The target is a glutaredoxin family protein from Actinomadura logoneensis.

Target sequence: MLGKPGCHLCDVAREVILRVVADEGVRFEERDITRDEELHREYWEQIPVTLVNGVQTDYWRVNEKRLRAAIAKRRS

Starting antibody Fv, numbered sequentially along each chain: VH: QVQLQESGPGLVKPSQTLSLTCTVSAYSFSEFYYWNWIRQHPGKGLEWIGYINLSGYTRYNPSLKSRVTISRDTSKNQFSLKLSSVTAADTAVYYCARLDKSTIKHSWGQGTTLTVSS VL: DIQMTQSPSSLSASVGDRVTITCRASQNILHHLAWYQQKPGKVPKPLIYSADELESGVPSRFSGSGSGTDFTLTISSLQPEDVATYFCHQFYRPPQTFGAGTKLELK

Folding the sequences together gives this model.
């Protein structure tokens, strides 16, 4: 997930992602875009940004069903 | 729940500046909202003009960018559109709309017709 | 800029027919697409948000599907009140863009 400190939508998205990754047994990484100029320029209006294996699947909101489907697709 | 209402002059002469205001009735200006202006030309499709967010950051359609200013007045629950140097090609119904980032939903105003004529 | 190609531009169908309208985006827009119904002299009415989620109060005969670049609006059984022009709207990235519209008429 790409986000930043103090981002309320990021907190909401994190809760959903943490639940899904616990069930699916996958790794979760969070990056602060304020610490990377290229990420900030690319994504600052879209945070939180959700990616599965580097492929963007959602932004602003995380849909749990879509996230699970994206994880399943990337495993096959 | 949120209601948006456009207001403006109805008729503007060529070369003048069009000024429209959108009043938001169930007020909360939030970081979750984008406040859009969209227009529809007679017998044609919809064209996005631009938006403003809570911090005052704006994006404009490149086709209009040199002529467009969108601003907000949170004390009056309003955001506004100014379009300079108008021509007959700017005759349209103008809508304001709110995008809620948390729900991915748009709420539209009722539209106001603007005619550019001598 | 993201182009939205909507097809068909017009369509005639009978009451009870299944109607399918498509939009194709020139690049991936995830699920950030809405469908609108517009009747003459009226504001566009939201039907579908987030590609496949039905707006409150919209009849269940309307449905949306697709993600990425290919999107479909379906009316399972056309009713006389469904005569309108239909638009898709991408808001994935500025400039936001709309499909050119599909005018739906009764036979």
């Amino acid at each position: 997930m790409l986000g930043k400190p103090g981002c309320h939508l990021c907190d909401v998205a994190r809760e959903v992602i943490l639940r899904v990754v616990a069930d699916e047994g996958v790794r979760f990484e969070e990056r602060d875009i304020t610490r990377d100029e290229e990420l900030h320029r690319e994504y600052w209006e879209q945070i939180p940004v959700t990616l599965v294996n580097g492929v963007q699947t959602d932004y602003w909101r995380v849909n749990e069903k879509r996230l699970r489907a994206a994880i399943a697709k990337r495993r096959s | 729940q949120v209601q948006l209402q456009e207001s403006g002059p109805g008729l503007v002469k060529p070369s003048q500046t069009l000024s429209l205001t959108c009043t938001v009735s169930a007020y909360s200006f939030s970081e979750f909202y984008y406040w859009n202006w969209i227009r529809q030309h007679p017998g044609k499709g919809l064209e996005w003009i631009g938006y403003i967010n809570l911090s005052g950051y704006t994006r404009y359609n490149p086709s209009l960018k040199s002529r467009v200013t969108i601003s907000r007045d949170t004390s009056k629950n309003q955001f506004s559109l100014k379009l300079s140097s108008v021509t007959a090609a700017d005759t349209a119904v103008y809508y304001c709309a709110r995008l809620d980032k948390s729900t991915i939903k748009h709420s539209w105003g009722q539209g106001t017709t603007l005619t550019v004529s001598s | 800029d993201i182009q939205m190609t909507q097809s068909p531009s017009s369509l005639s169908a009978s009451v009870g027919d299944r109607v399918t309208i498509t939009c194709r985006a020139s690049q991936n827009i995830l699920h950030h697409l809405a469908w609108y119904q517009q009747k003459p002299g009226k504001v566009p009415k939201p039907l579908i948000y987030s590609a496949d989620e039905l707006e409150s109060g919209v009849p269940s005969r309307f449905s949306g599907s697709g993600s990425g670049t290919d999107f479909t609006l379906t009316i399972s059984s056309l009713q006389p009140e469904d005569v309108a022009t239909y638009f898709c709207h991408q808001f994935y990235r500025p400039p936001q863009t709309f499909g050119a519209g599909t005018k739906l008429e009764l036979k």

Every structure and outcome here comes from computational prediction, with nothing measured in an assay.

The first mutant pairs VL H32->I in CDR-L1 with VL S50->Y in CDR-L2. H32 packs on target Y59 and W60, and S50 hydrogen-bonds to target R61 and R66. Binding holds steady, per the model, and the starting design stays. Y50 reaches target D58 and N63, but I32 keeps only Y59, and VL E53 loses its salt bridge to target R66. Gains and losses may cancel.

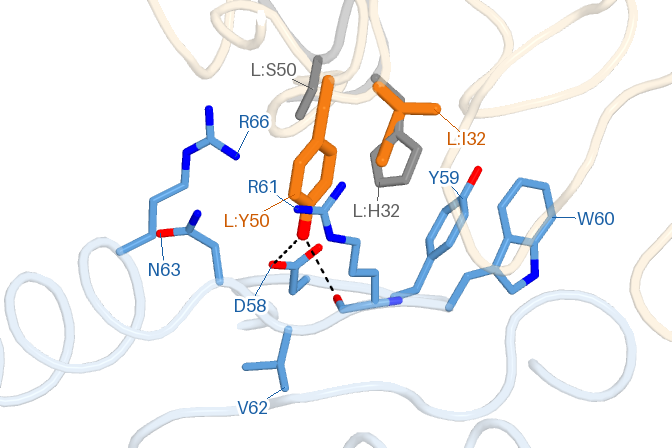
VL S50->Y and H32->I near target D58, Y59 and R61, with old side chains gray, new ones orange and target residues blue. Throughout, dashed lines are the polar contacts of just the one model drawn; the text goes by what most predictions agree on, which may be fewer bonds.

Next, VL H32->Y replaces the same histidine, while VL R93->T in CDR-L3 replaces an arginine salt-bridged to target E42. Predicted recognition of the target is intact, and neither mutation is kept. Y32 packs on target Y59 and hydrogen-bonds to its backbone and to D58, perhaps offsetting the lost salt bridge.

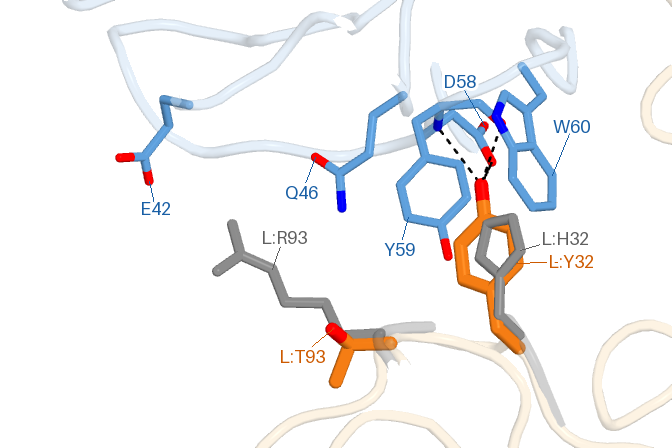
VL H32->Y and R93->T with target E42, D58 and Y59.

VL H32->F comes with VL Y92->F, where the CDR-L3 tyrosine packs on target Y59 and bonds to it through its own backbone. The pair is likely beneficial for binding and becomes the best design so far. Both phenylalanines keep their predecessors' contacts, and VL H31 shifts its hydrogen bond from target R66 to D58. Less polar rings may suit the aromatic Y59, though neither mutation is isolated.

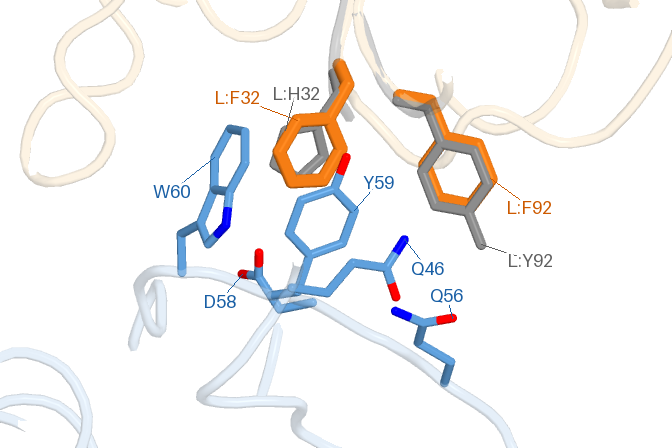
VL H32->F and Y92->F around target Y59 and W60.

VH F32->G removes a CDR-H1 ring resting on the target's helical H8 and L9, and VH K105->S changes a CDR-H3 residue with no steady contact. The modelled interaction is undisturbed, and neither is kept. Neither new residue holds onto the target, suggesting that this helix contact matters little in this background.

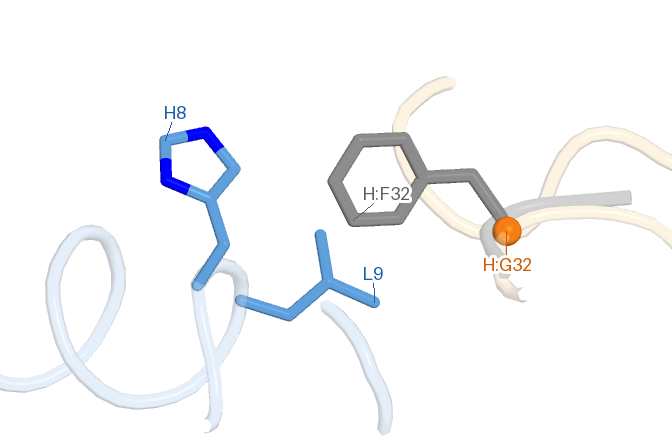
VH F32->G beside target H8 and L9.

The next mutant combines VH L99->R, at a CDR-H3 leucine against target W60, with VL Y49->A, at a framework tyrosine grazing target R61. Predicted binding rises, and both mutations carry forward. R99 still packs on W60, while A49 makes no steady contact. Arginine can lie favorably against a tryptophan ring, but the contacts do not explain the gain: VL F32 leaves W60 and VL S50 loses hydrogen bonds.

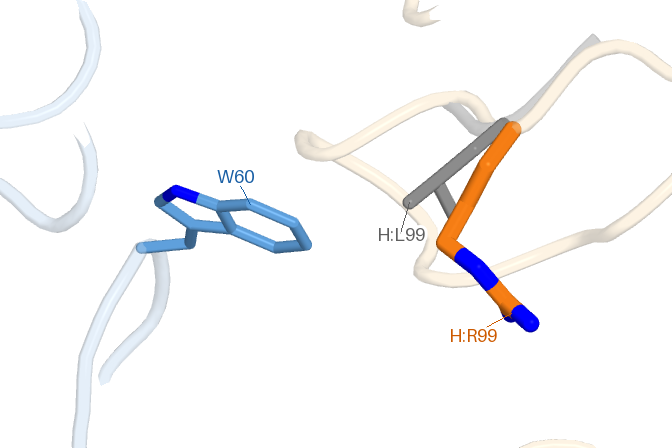
VH L99->R against target W60.

VH N53->D in CDR-H2 and VH S102->N in CDR-H3 alter residues that only brush the target, at W44 and at L9 and R61 respectively. Predicted recognition is much poorer, and the pair is dropped. N102 packs on L9, while VH Y34 moves its hydrogen bond from the side chain of target E45 to its backbone. A new negative charge near that glutamate may be unwelcome.

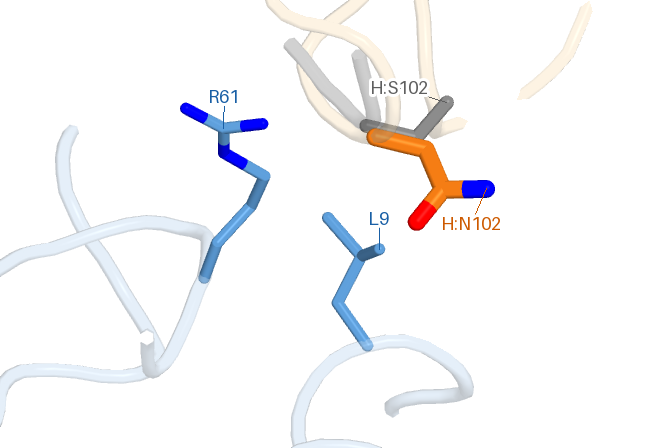
VH S102->N near target L9 and R61.

VH Y51->F removes a CDR-H2 hydroxyl bonded to target E45, and VL D52->N neutralizes a CDR-L2 residue in marginal contact with target R66. The pair is likely detrimental to binding and is set aside. F51 packs on target W44 and E45, but both it and VH Y34 give up bonding to the glutamate side chain, plausibly leaving that charge short of partners.

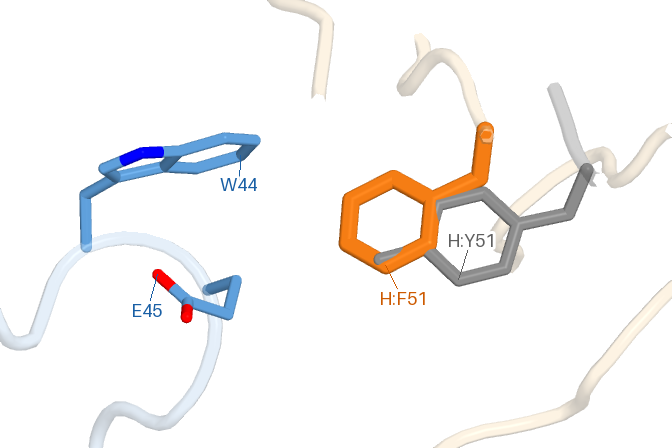
VH Y51->F beside target W44 and E45.

VH Y57->V shrinks a CDR-H2 residue lying on target W44 and E45, while VL L30->Y enlarges a CDR-L1 residue on the target strand at Q56 and T57. The modelled interaction is severely undermined, so neither is kept. The complex has no reliable predicted arrangement, leaving no contacts from which to assign a cause.

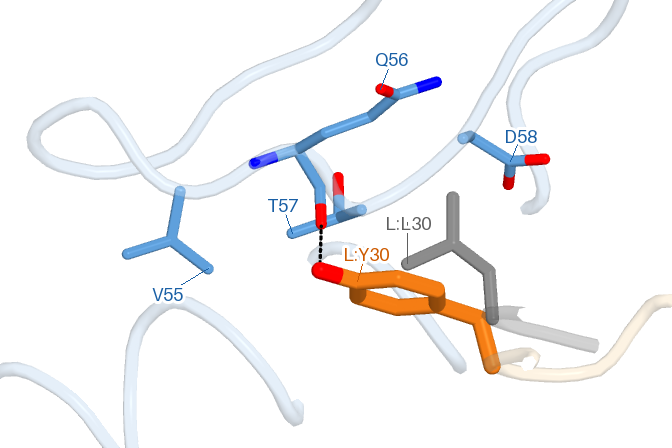
VL L30->Y near target Q56, T57 and D58.

VL L30->H changes the same leucine, together with VL R93->L, whose arginine now has no steady partner. Binding drops sharply, per the model, and the mutant is discarded. H30 only skims target Q56 and T57, and L93 scarcely reaches target Q46. Weaker packing along the strand may contribute.

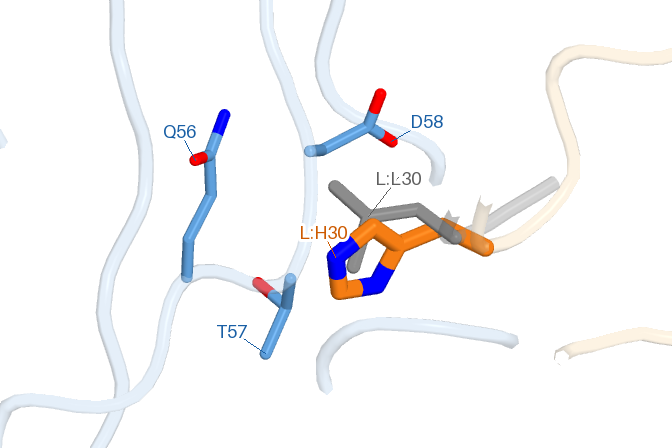
VL L30->H beside target Q56 and T57.

VH Y34->R replaces a CDR-H1 tyrosine that hydrogen-bonds to target E45 and packs on W60, and VL L30->F again changes the leucine on target Q56 and T57. Predicted recognition is far poorer, and neither is retained. R34 forms a salt bridge with E45, but VH R59 loses its own, so the arginines may compete. F30 keeps only Q56. Rings at VL 30 may fit poorly, although each comes with another mutation.

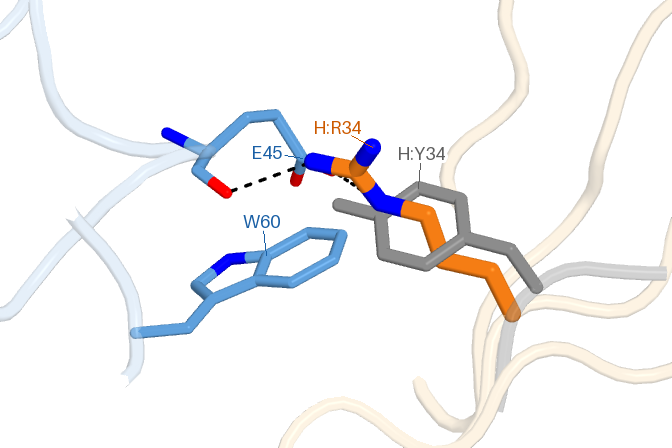
VH Y34->R with target E45 and W60.

VH Y34->F changes that same tyrosine, alongside VH L54->F at a CDR-H2 leucine with no steady contact. The pair is likely beneficial for binding and becomes the best design so far. F34 packs on target E45 and W60, F54 reaches target W44, and VL F91 settles against W60. VH N53 now hydrogen-bonds to E45. The gain plausibly comes from more aromatic packing while the glutamate keeps polar partners.

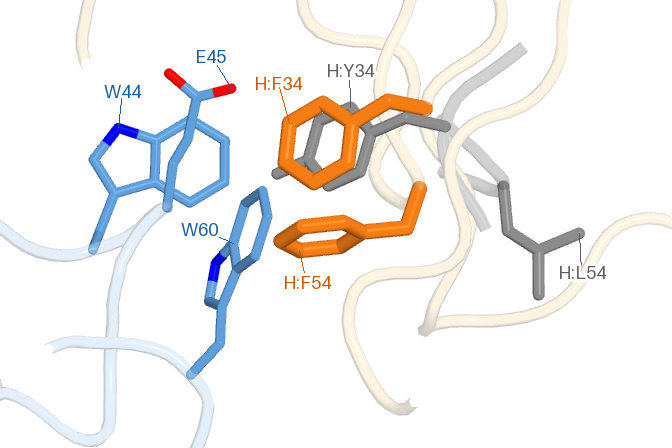
VH Y34->F and L54->F with target W44, E45 and W60.

VH F32->G, at the ring on target L9, is now paired with VL F32->L, at the ring on target Y59. The predicted interaction is strongly undermined, and both are dropped. G32 loses contact, while L32 still touches Y59. Since the glycine is tolerated in an earlier mutant, suspicion falls on the lost VL ring, though the background has changed.

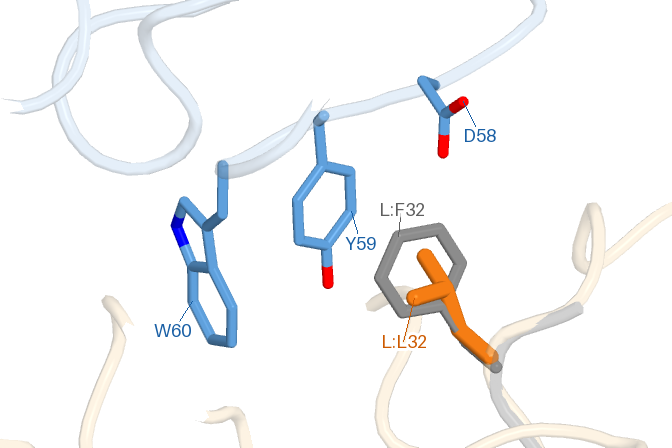
VL F32->L near target Y59 and W60.

VL F32->T and VL F92->L replace both phenylalanines that pack on target Y59. Modelled binding drops steeply, and the best design so far stands. The smaller side chains still touch Y59, but the backbone hydrogen bonds to it from VL 91 and 92 disappear. The rings may help hold the tyrosine where those bonds can form.

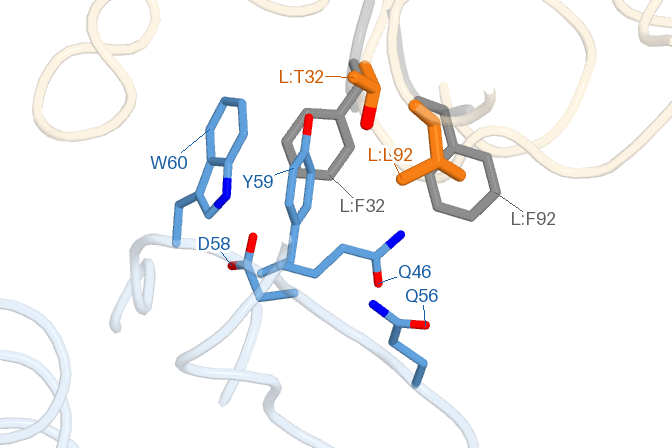
VL F92->L and F32->T around target Y59.

In CDR-H3, VH K101->R changes a residue packed on target L9 and W60, and VH I104->V one packed on target W60 and R61. Predicted recognition is intact, and neither mutation is adopted. Both preserve their packing, as might be expected of conservative swaps. R101 adds a hydrogen bond to the backbone of target I47 without evident benefit.

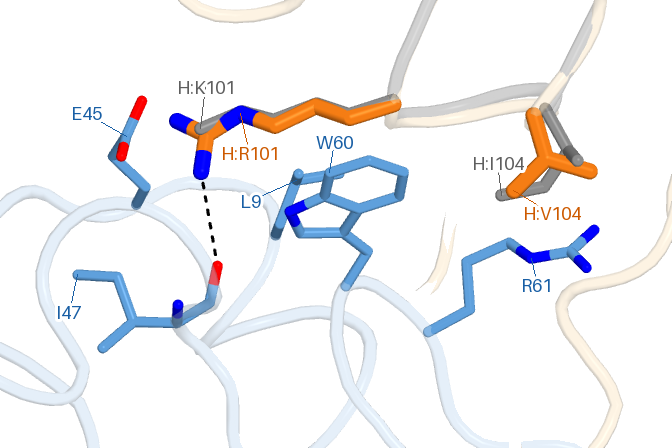
VH K101->R and I104->V with target L9, I47, W60 and R61.

VH Y51->L changes a tyrosine that packs on and bonds to target E45, and VL F92->D changes a ring on target Y59. The pair is likely very detrimental to binding and is not kept. L51 loses touch with the target. D92 hydrogen-bonds to Y59 but no longer packs on it, and VL F91 loses its backbone bond there. Either site could account for the decline.

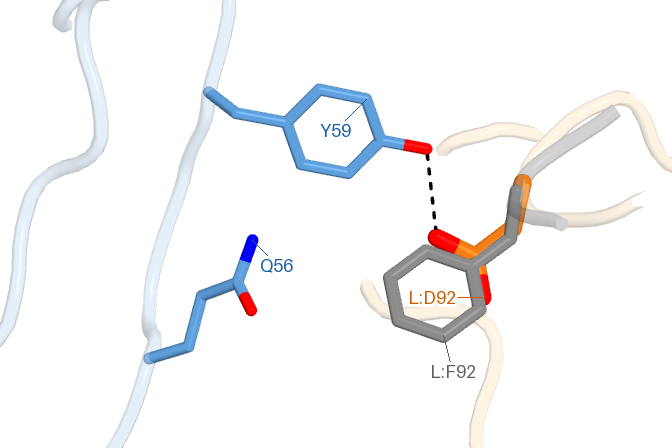
VL F92->D near target Q56 and Y59.

VH F54->Y adds a hydroxyl to the ring on target W44, and VH I104->D puts a charge where isoleucine meets the target loop at W60 and R61. The modelled interaction is greatly undermined, and the pair is dropped. Y54 keeps its packing and bonds to the W44 backbone. D104 stays on W60 but forms no salt bridge with R61, so an unpaired charge beside the tryptophan seems the likelier problem.

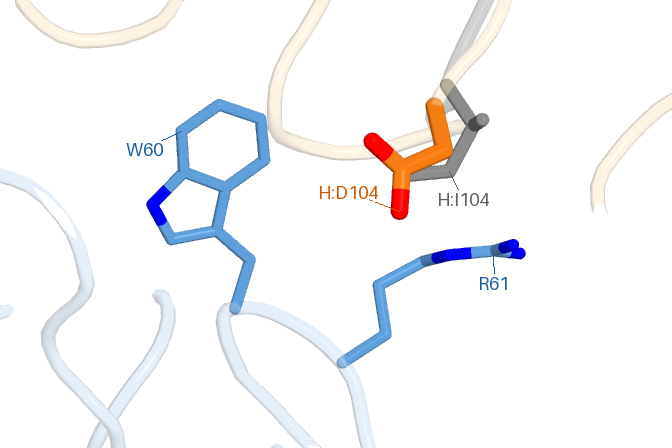
VH I104->D beside target W60 and R61.

VH R59->S removes a CDR-H2 arginine salt-bridged to target E45, while VL F32->Y adds a hydroxyl to the ring on target Y59. Binding falls sharply, per the model, and neither is kept. S59 has no steady contact, whereas Y32 keeps its packing and hydrogen-bonds to target D58 and the Y59 backbone. Tyrosine here is tolerated in an earlier background, which points tentatively to the lost salt bridge.

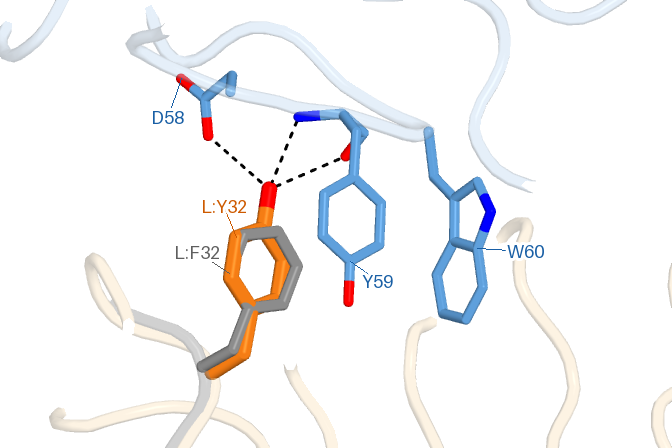
VL F32->Y with target D58, Y59 and W60.

The best design overall carries VH Y34->F, L54->F and L99->R with VL H32->F, Y49->A and Y92->F. It is predicted to bind far better than the start, with moderate confidence in its modelled interface.

Final sequence: VH: QVQLQESGPGLVKPSQTLSLTCTVSAYSFSEFYFWNWIRQHPGKGLEWIGYINFSGYTRYNPSLKSRVTISRDTSKNQFSLKLSSVTAADTAVYYCARRDKSTIKHSWGQGTTLTVSS VL: DIQMTQSPSSLSASVGDRVTITCRASQNILHFLAWYQQKPGKVPKPLIASADELESGVPSRFSGSGSGTDFTLTISSLQPEDVATYFCHQFFRPPQTFGAGTKLELK

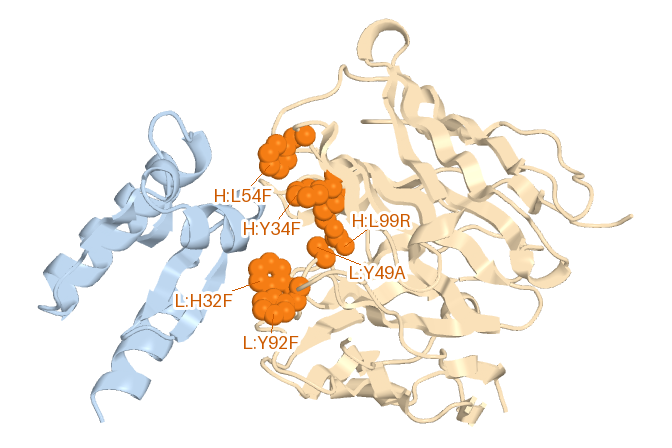
The whole final complex, with the target pale blue, the binder pale orange and side chains that differ from the start as orange spheres.

The predictions favor aromatic packing on the target's aromatic residues, with the caution that every mutation is tested in a pair. Target Y59 is best served by phenylalanines at VL 32 and 92 and by backbone hydrogen bonds from VL 91 and 92. Target W44 accepts the rings of VH F54 and Y57. Target W60 is covered by VH F34, VL F91, arginine at VH 99, lysine or arginine at VH 101, and isoleucine or valine at VH 104. Target E45 appears to need polar partners: hydrogen bonds from VH Y51 and N53 and a salt bridge from VH R59. Along the target strand, leucine is the favored residue at VL 30.

The predictions argue against removing the rings around target Y59, stripping target E45 of its partners, or placing rings at VL 30. They also disfavor aspartate at VH 53, VH 104 or VL 92, and arginine at VH 34. On this target, an added hydrogen bond or salt bridge is not by itself a sign of better predicted binding.